Side-chain replacements in a minibinder for a BlaI/MecI/CopY family regulator

The binder covers a mostly helical surface, where aromatic and aliphatic side chains lie among charged ones, on a BlaI/MecI/CopY family transcriptional regulator from a Clostridiaceae bacterium. The binder has 75 residues and meets this surface through its second and third helices.

Target sequence, possibly one domain of the protein: MRKSGSPRESVKESVKESVSEKAKESTKVPSKSTRISDAEWQVMNVIWNQGKTTSRDIIRQLEKETNWSEMTIRTLIGRLVKKKVAGYEIDKNDKRIYYYYPIIEREQCIKEETNIFLKKFYDGALSSMLSSFVKKDQLTREEMDELINILETSRGHFCRLDN

Starting binder: SLTSPEILERIRRRIREELSGMPRNRAIMLYILDKLQKAIEKAPPEQRRELAERAAAAIQEQIPELVRQFREENQ

Here is the predicted structure of the unmutated complex.
């Protein structure tokens, strides 16, 4: 008996074993109550770049980039910890030293913010296709042609001089 | 005449400069540009320059709108 269809859906649904992995990734950046502000994003850039690091090191780096006070920076770190975007651990030998690390990685945060951006600035069909392109490393020929068409529609609004 | 990589590098510089006060929006635009660049690199070589020009124009069009939206959301 010849089968034209394979139950590929059951294979796609065999996500049984990855619950713990999804729990780790389940912290999708919520669109409202835990959105990262621009100031908080700048702090997270330091944490993402340095990995596990202290508030002293975070402050030293941000003093190069901002005119924020040390207290402001510590407040922003605290907000990121409360939002579960950053975590911390306390030094084994000196309980006053906190090491901060990212709970949500940079690419994850960027992907989520990019999807929100695309939905906000583009209508449904365009937003869906741009989101798909953002997620993919490869495009079919048909997808490439469609990307070209989308880029064509936005071109006429920038009648800027070359200089 | 600019090559595809040169066109994309010019718009990347524009993103960093024009969105310097908006690190989240800057990160979003750089991420989109990186994905477009990867897609363009997989296109036939003779199409890459025109694709890069189209991508750069689309992104350049978005920068003023992002600045406007940021001002409205933050006052």
């Amino acid at each position: 008996m010849r089968k034209s269809g394979s139950p590929r859906e059951s294979v796609k649904e065999s996500v049984k074993e990855s619950v713990s992995e999804k729990a780790k990734e389940s912290t999708k950046v919520p669109s409202k109550s835990t959105r990262i502000s621009d100031a908080e994003w700048q702090v997270m850039n330091v944490i993402w770049n340095q990995g596990k690091t202290t508030s002293r090191d975070i402050i030293r780096q941000l003093e190069k980039e901002t005119n924020w006070s040390e207290m402001t920076i510590r407040t922003l770190i605290g907000r990121l910890v409360k939002k579960k975007v950053a975590g911390y651990e306390i030094d084994k030998n000196d309980k006053r030293i906190y090491y901060y690390y990212p709970i949500i990685e940079r690419e994850q945060c960027i992907k989520e913010e990019t999807n929100i951006f695309l939905k906000k600035f583009y209508d449904g069909a365009l937003s869906s296709m741009l989101s798909s392109f953002v997620k993919k490393d490869q495009l079919t020929r048909e997808e490439m042609d469609e990307l070209i068409n989308i880029l064509e529609t936005s071109r006429g609004h920038f009648c800027r001089l070359d200089n | 005449s600019l090559t595809s990589p040169e066109i994309l590098e010019r718009i990347r510089r524009r993103i960093r400069e024009e969105l310097s006060g908006m690190p989240r929006n800057r990160a979003i635009m750089l991420y989109i540009l990186d994905k477009l660049q990867k897609a363009i690199e997989k296109a036939p070589p003779e199409q890459r320059r025109e694709l890069a020009e189209r991508a750069a124009a689309a992104i350049q069009e978005q920068i003023p709108e992002l600045v406007r939206q940021f001002r409205e959301e933050n006052q």

All structures and binding outcomes described here are computed, and none is measured. Each candidate is built on the best design so far and compared with it. Replacements are always in the binder, and target residues are marked as such.

1. Problem: What does Y31R+F70Y do to the starting design? Solution: Predicted affinity falls. In helix 2, Y31 lies against target I110, K111, T114 and V134. Arginine gains a salt bridge to target E107, but leaves T114 and brings positive charge near K111, which may offset the gain. Position 70, in helix 3, touches target D38 with either ring.

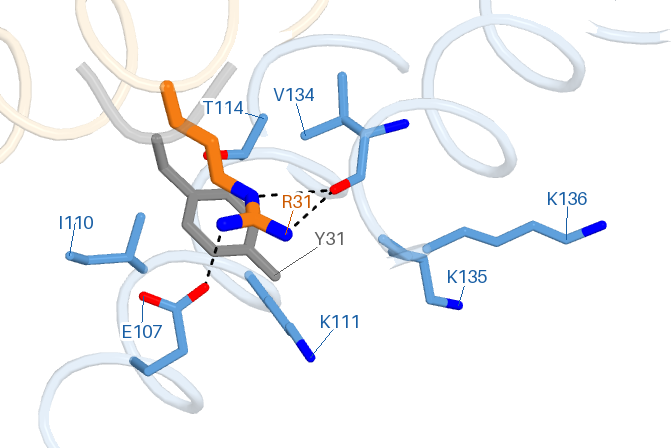
Y31R near target E107, K111 and T114, with the old side chain gray, the new one orange and target residues blue. Throughout, dashed lines are the polar contacts of just the one model drawn; the discussion ignores those that don't recur across predictions.

2. Problem: How does Y31L+A57V fare? Solution: It is predicted to bind far more weakly. Leucine retains target I110, K111 and T114 but no longer reaches V134, while position 57 in helix 3 loses a glancing contact with target F158. These modest changes do not fully explain so large a drop.

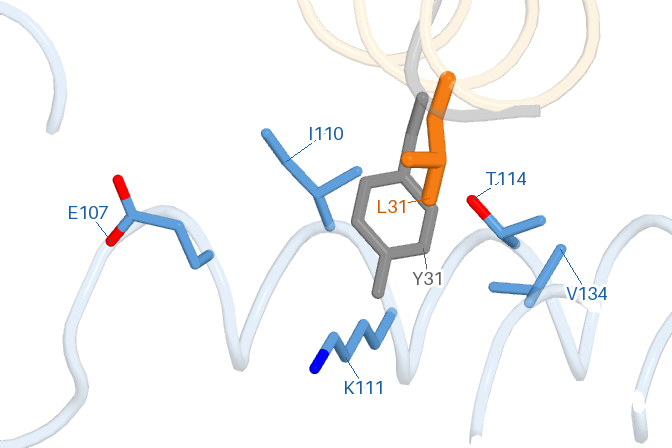
Y31L beside target I110, K111, T114 and V134.

3. Problem: What follows from Y31A+E61V? Solution: Predicted affinity falls sharply, and the binder cannot be placed reliably. Alanine removes the ring at 31, and valine replaces a helix 3 glutamate that rested on target F158. Lost packing is a plausible cause.

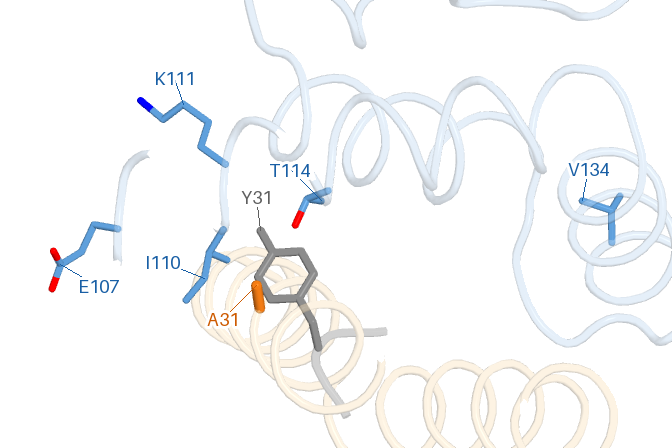
Y31A with target I110, K111, T114 and V134.

4. Problem: Does E65L+L66A, in helix 3, make a difference? Solution: Predicted affinity is about level, so the starting design stays. Both original residues lean on target F121. In the shifted pose, L65 only grazes it and A66 keeps just target F117, suggesting that close packing on F121 is dispensable.

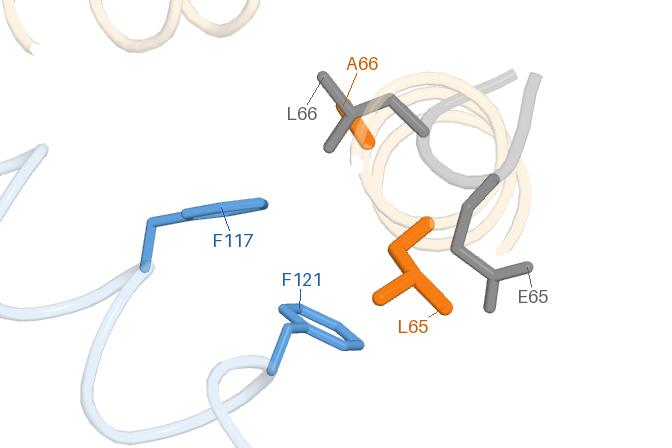
E65L+L66A beside target F117 and F121.

5. Problem: What happens with Y31W+I32M? Solution: The pair is expected to hurt badly, and no dependable complex emerges. Y31 and I32 both sit against target T114, with I32 also meeting target F117. A larger ring and a longer, flexible neighbour may fit this patch poorly.

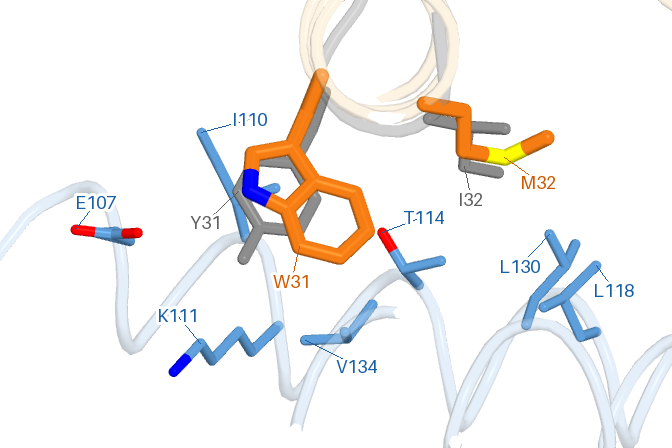
Y31W+I32M among target I110, T114, L118 and V134.

6. Problem: How does R24K+E65R compare? Solution: Predicted affinity rises greatly, and both replacements are carried forward. In helix 2, R24 sat near the like charge of target R35. Lysine avoids that, keeps the hydrogen bonds to target I36 and D38, and forms a salt bridge with target E113. Position 65 moves from target F121 to F158 as the pose shifts. Better charge pairing is a likely contributor, though neither replacement is tested alone.

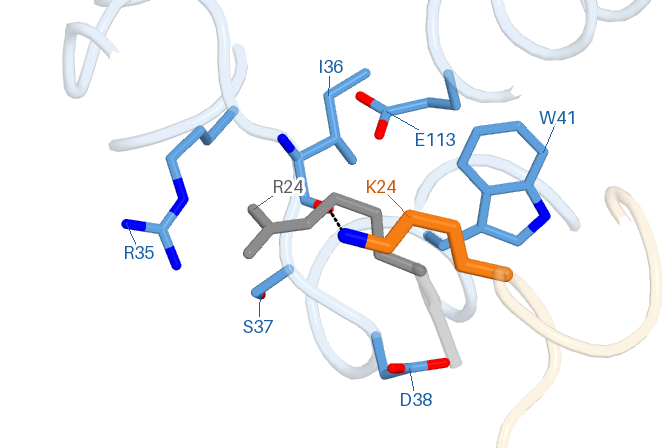
R24K with target R35, I36, D38, W41 and E113.

7. Problem: What is the effect of M22R+R65Q? Solution: It comes out behind in the prediction. Loop residue 22 goes from brushing target D38 to forming a salt bridge with it, but Q65 loses target F158. The binder also shifts and gives up hydrogen bonds to the backbone of target V134 and K136, losses that may outweigh the bridge.

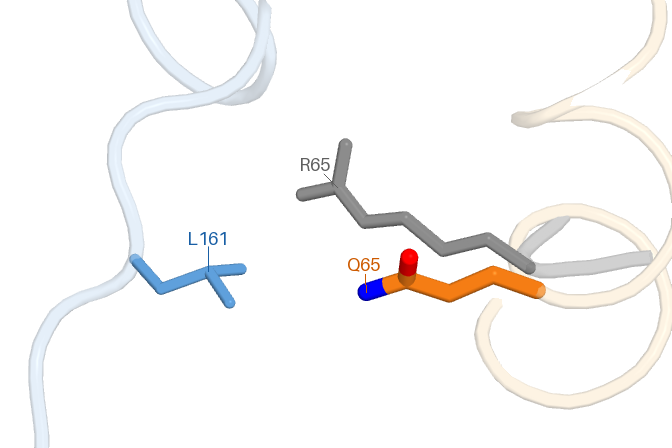
R65Q near target L161, with the old binder laid onto the new pose.

8. Problem: Where does A27Y+E61D land? Solution: Far behind in the prediction, with no trustworthy placement. The small A27 in helix 2 nestles against target W41 and I110, where tyrosine probably lacks room. E61 has no stable target contact at this stage, though an effect of its replacement cannot be excluded.

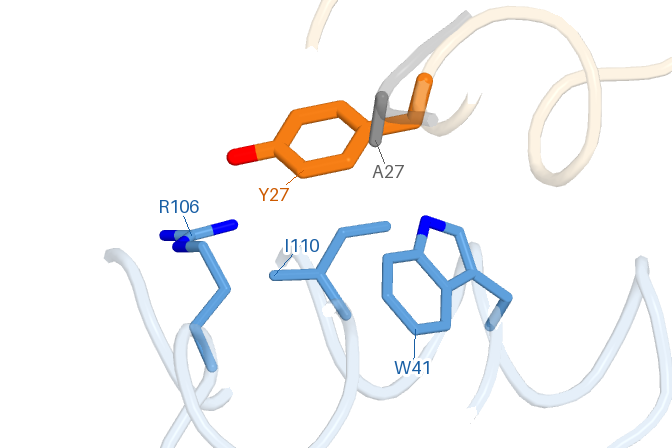
A27Y beside target W41, R106 and I110.

9. Problem: What does R54E+E73D do? Solution: Predicted affinity drops steeply. From helix 3, R54 forms salt bridges with target D145 and E152 and a hydrogen bond with N149. Glutamate would presumably repel those acids, and in the shifted model it meets target S132 and K136 instead. Position 73 has no lasting contact either way.

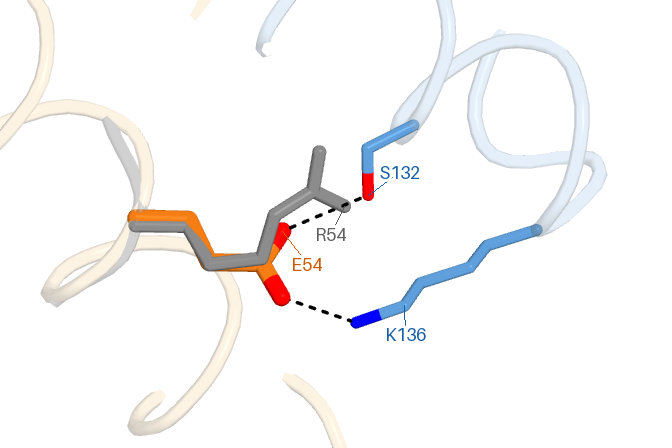
R54E near target S132 and K136, with the old binder laid onto the new pose.

10. Problem: How does A27S+I28G turn out? Solution: It is expected to hurt greatly, leaving the binding mode uncertain. Serine puts a polar group where alanine met target W41 and I110. Glycine deletes the side chain covering target E113, T114 and F117, and may also loosen helix 2.

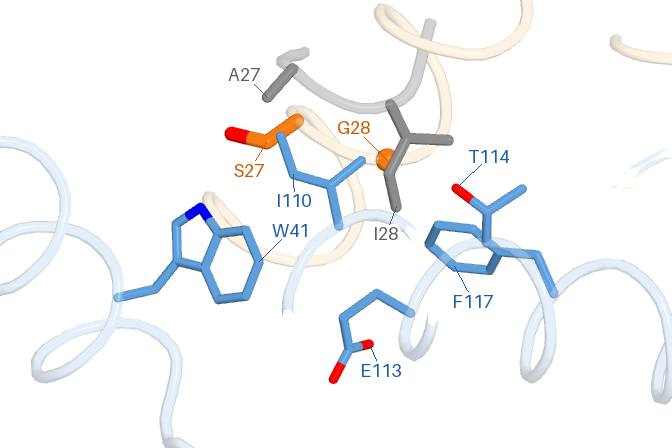
A27S+I28G with target W41, I110, T114 and F117.

11. Problem: What comes of K24R+A39W? Solution: The candidate is predicted to bind more weakly. Arginine loses the salt bridge to target E113 and again approaches target R35, consistent with a preference for lysine. Position 39 in helix 2 touches target M144 before and after, so the added bulk finds no new partner.

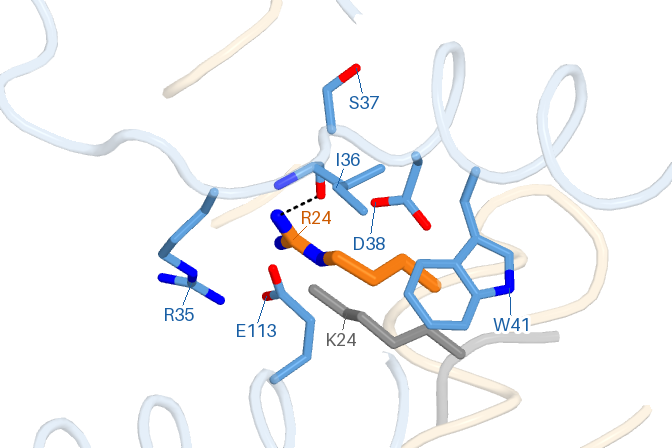
K24R among target R35, D38, W41 and E113.

12. Problem: What is expected of M29R+R54N? Solution: Predicted affinity falls a long way, and no credible pose is found. M29 in helix 2 rests on target F117, a nonpolar contact that a charge may suit poorly. Neutral asparagine cannot retain the salt bridges to target D145 and E152. Either change could be responsible.

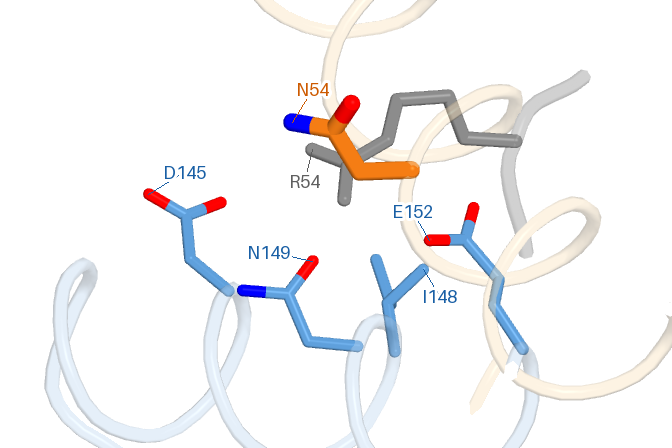
R54N near target D145, N149 and E152, with the variant laid onto the earlier design's pose.

13. Problem: How does M22Y+K24F perform? Solution: It comes out far behind in the prediction, without a reliable complex. Phenylalanine lacks the charged amine that pairs with target E113. Tyrosine adds bulk where methionine only skimmed target D38, so crowding may contribute too.

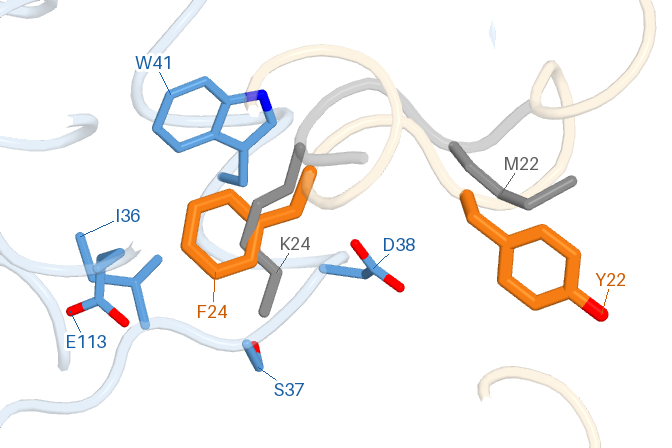
M22Y+K24F beside target I36, D38, W41 and E113.

14. Problem: Does K42T+A55Y help or hurt? Solution: It is expected to hurt. In helix 2, the shorter threonine nearly loses target Q138. In helix 3, Y55 keeps target I148 and adds M144, while binder L51 loses target R141. With gains elsewhere too, the contacts give no clear explanation.

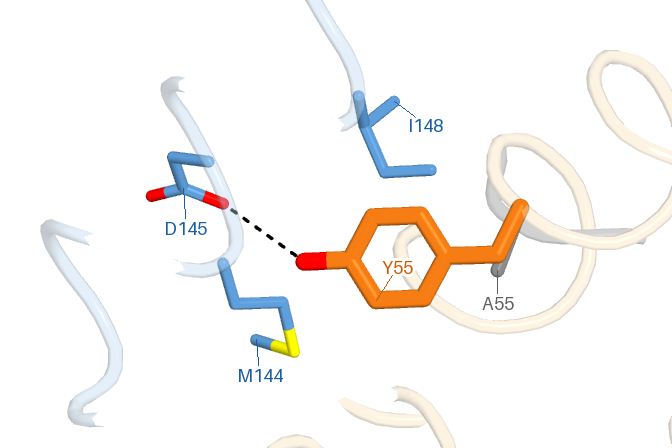
A55Y with target M144, D145 and I148.

15. Problem: What results from K24R+Q62V? Solution: Predicted binding is much weaker. Arginine again trades the salt bridge to target E113 for proximity to target R35. In helix 3, Q62 lay against target F117 and L151 and hydrogen-bonded to the L151 backbone. Valine cannot make that side-chain bond and scarcely reaches target F117 and F121. Both losses may count.

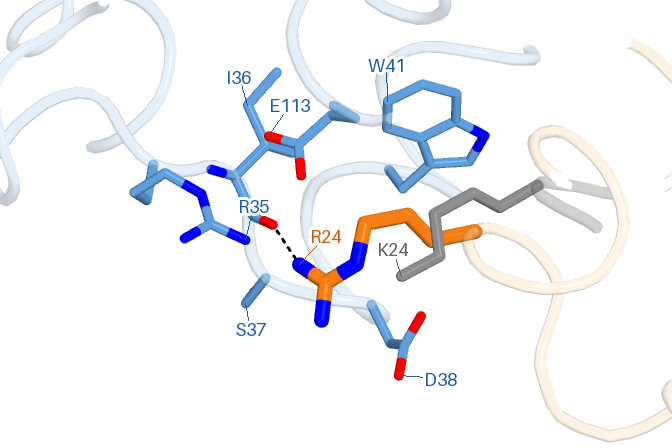
K24R near target R35, I36, W41 and E113.

16. Problem: How does R54M+F70N compare? Solution: Predicted affinity falls. Methionine lies along target L151, E152 and R155 but makes no salt bridge, and N70 keeps little of the contact with target D38. As in candidates 9 and 12, losing the positive charge at 54 may be costly.

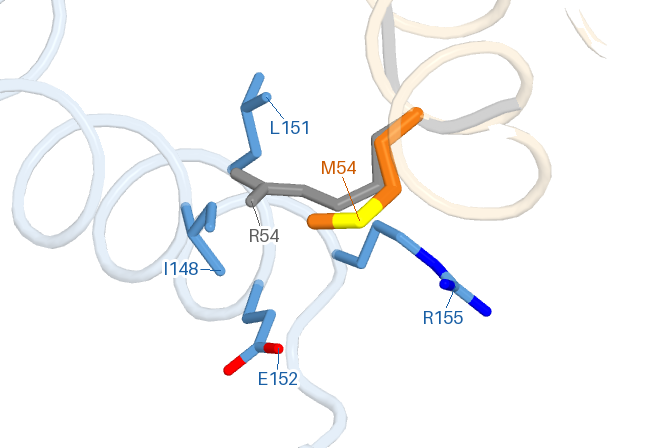
R54M near target L151, E152 and R155, with the old binder laid onto the new pose.

17. Problem: What does K35L+L51E bring? Solution: It is predicted to bind more tightly and becomes the best design so far. In helix 2, position 35 exchanges a hydrogen bond to the target K136 backbone for packing against target E143. In helix 3, position 51 leaves target R141 and M144 to lie on F133 and form a salt bridge with K136. The pose shifts, bringing binder M29 and I32 onto target L126, and binder L36 onto target M129. The gain may reflect this nonpolar packing as well as the charge pair.

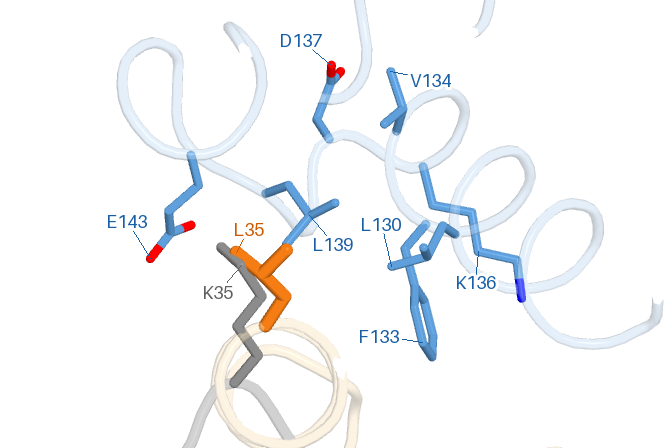
K35L among target F133, K136, L139 and E143.

18. Problem: What happens with A43K+I63T? Solution: Predicted affinity falls sharply. Loop residue 43 goes from grazing target Q138 to a salt bridge with target D145, but the binder shifts and its M29 and I32 lose target L126, possibly a poor trade. Position 63 in helix 3 has no regular target partner, so any effect there is probably indirect.

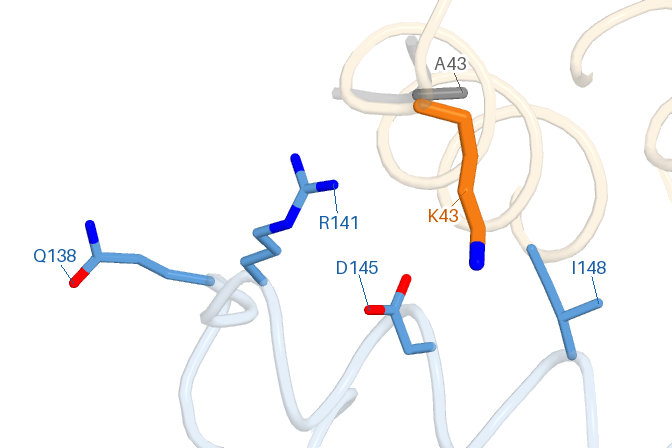
A43K near target Q138, R141 and D145.

The best design overall is candidate 17, which carries R24K+K35L+L51E+E65R and comes out far ahead of the start in the prediction, with a confidently modelled interface.

Final binder: SLTSPEILERIRRRIREELSGMPKNRAIMLYILDLLQKAIEKAPPEQRREEAERAAAAIQEQIPRLVRQFREENQ

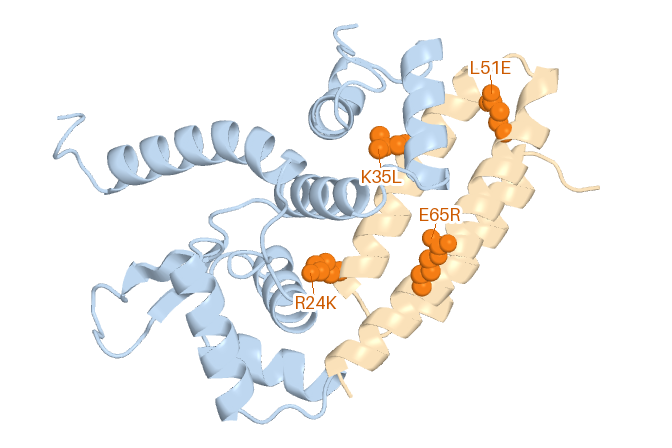
The final complex, with the target pale blue, the binder pale orange and side chains that differ from the start as orange spheres.

The predictions favor a binder anchored by helix 2, although paired replacements make each position's role an inference. They favor lysine at 24 to pair with target E113, a small alanine at 27 against target W41 and I110, and tyrosine at 31 over target I110, K111 and T114. Nonpolar side chains at 28, 29, 32 and 36 cover target F117, L118, L126, M129 and F133. Around this core, they favor leucine at 35 together with glutamate at 51 facing target K136, and glutamine at 62. Arginine is preferred at 54, though it is tested only while it faces target acids, before it moves onto target M129.

The predictions argue against bulk at 27, glycine at 28, charge at 29, arginine or phenylalanine at 24, and exchanging the tyrosine at 31. They also caution against gaining a salt bridge at the cost of established packing.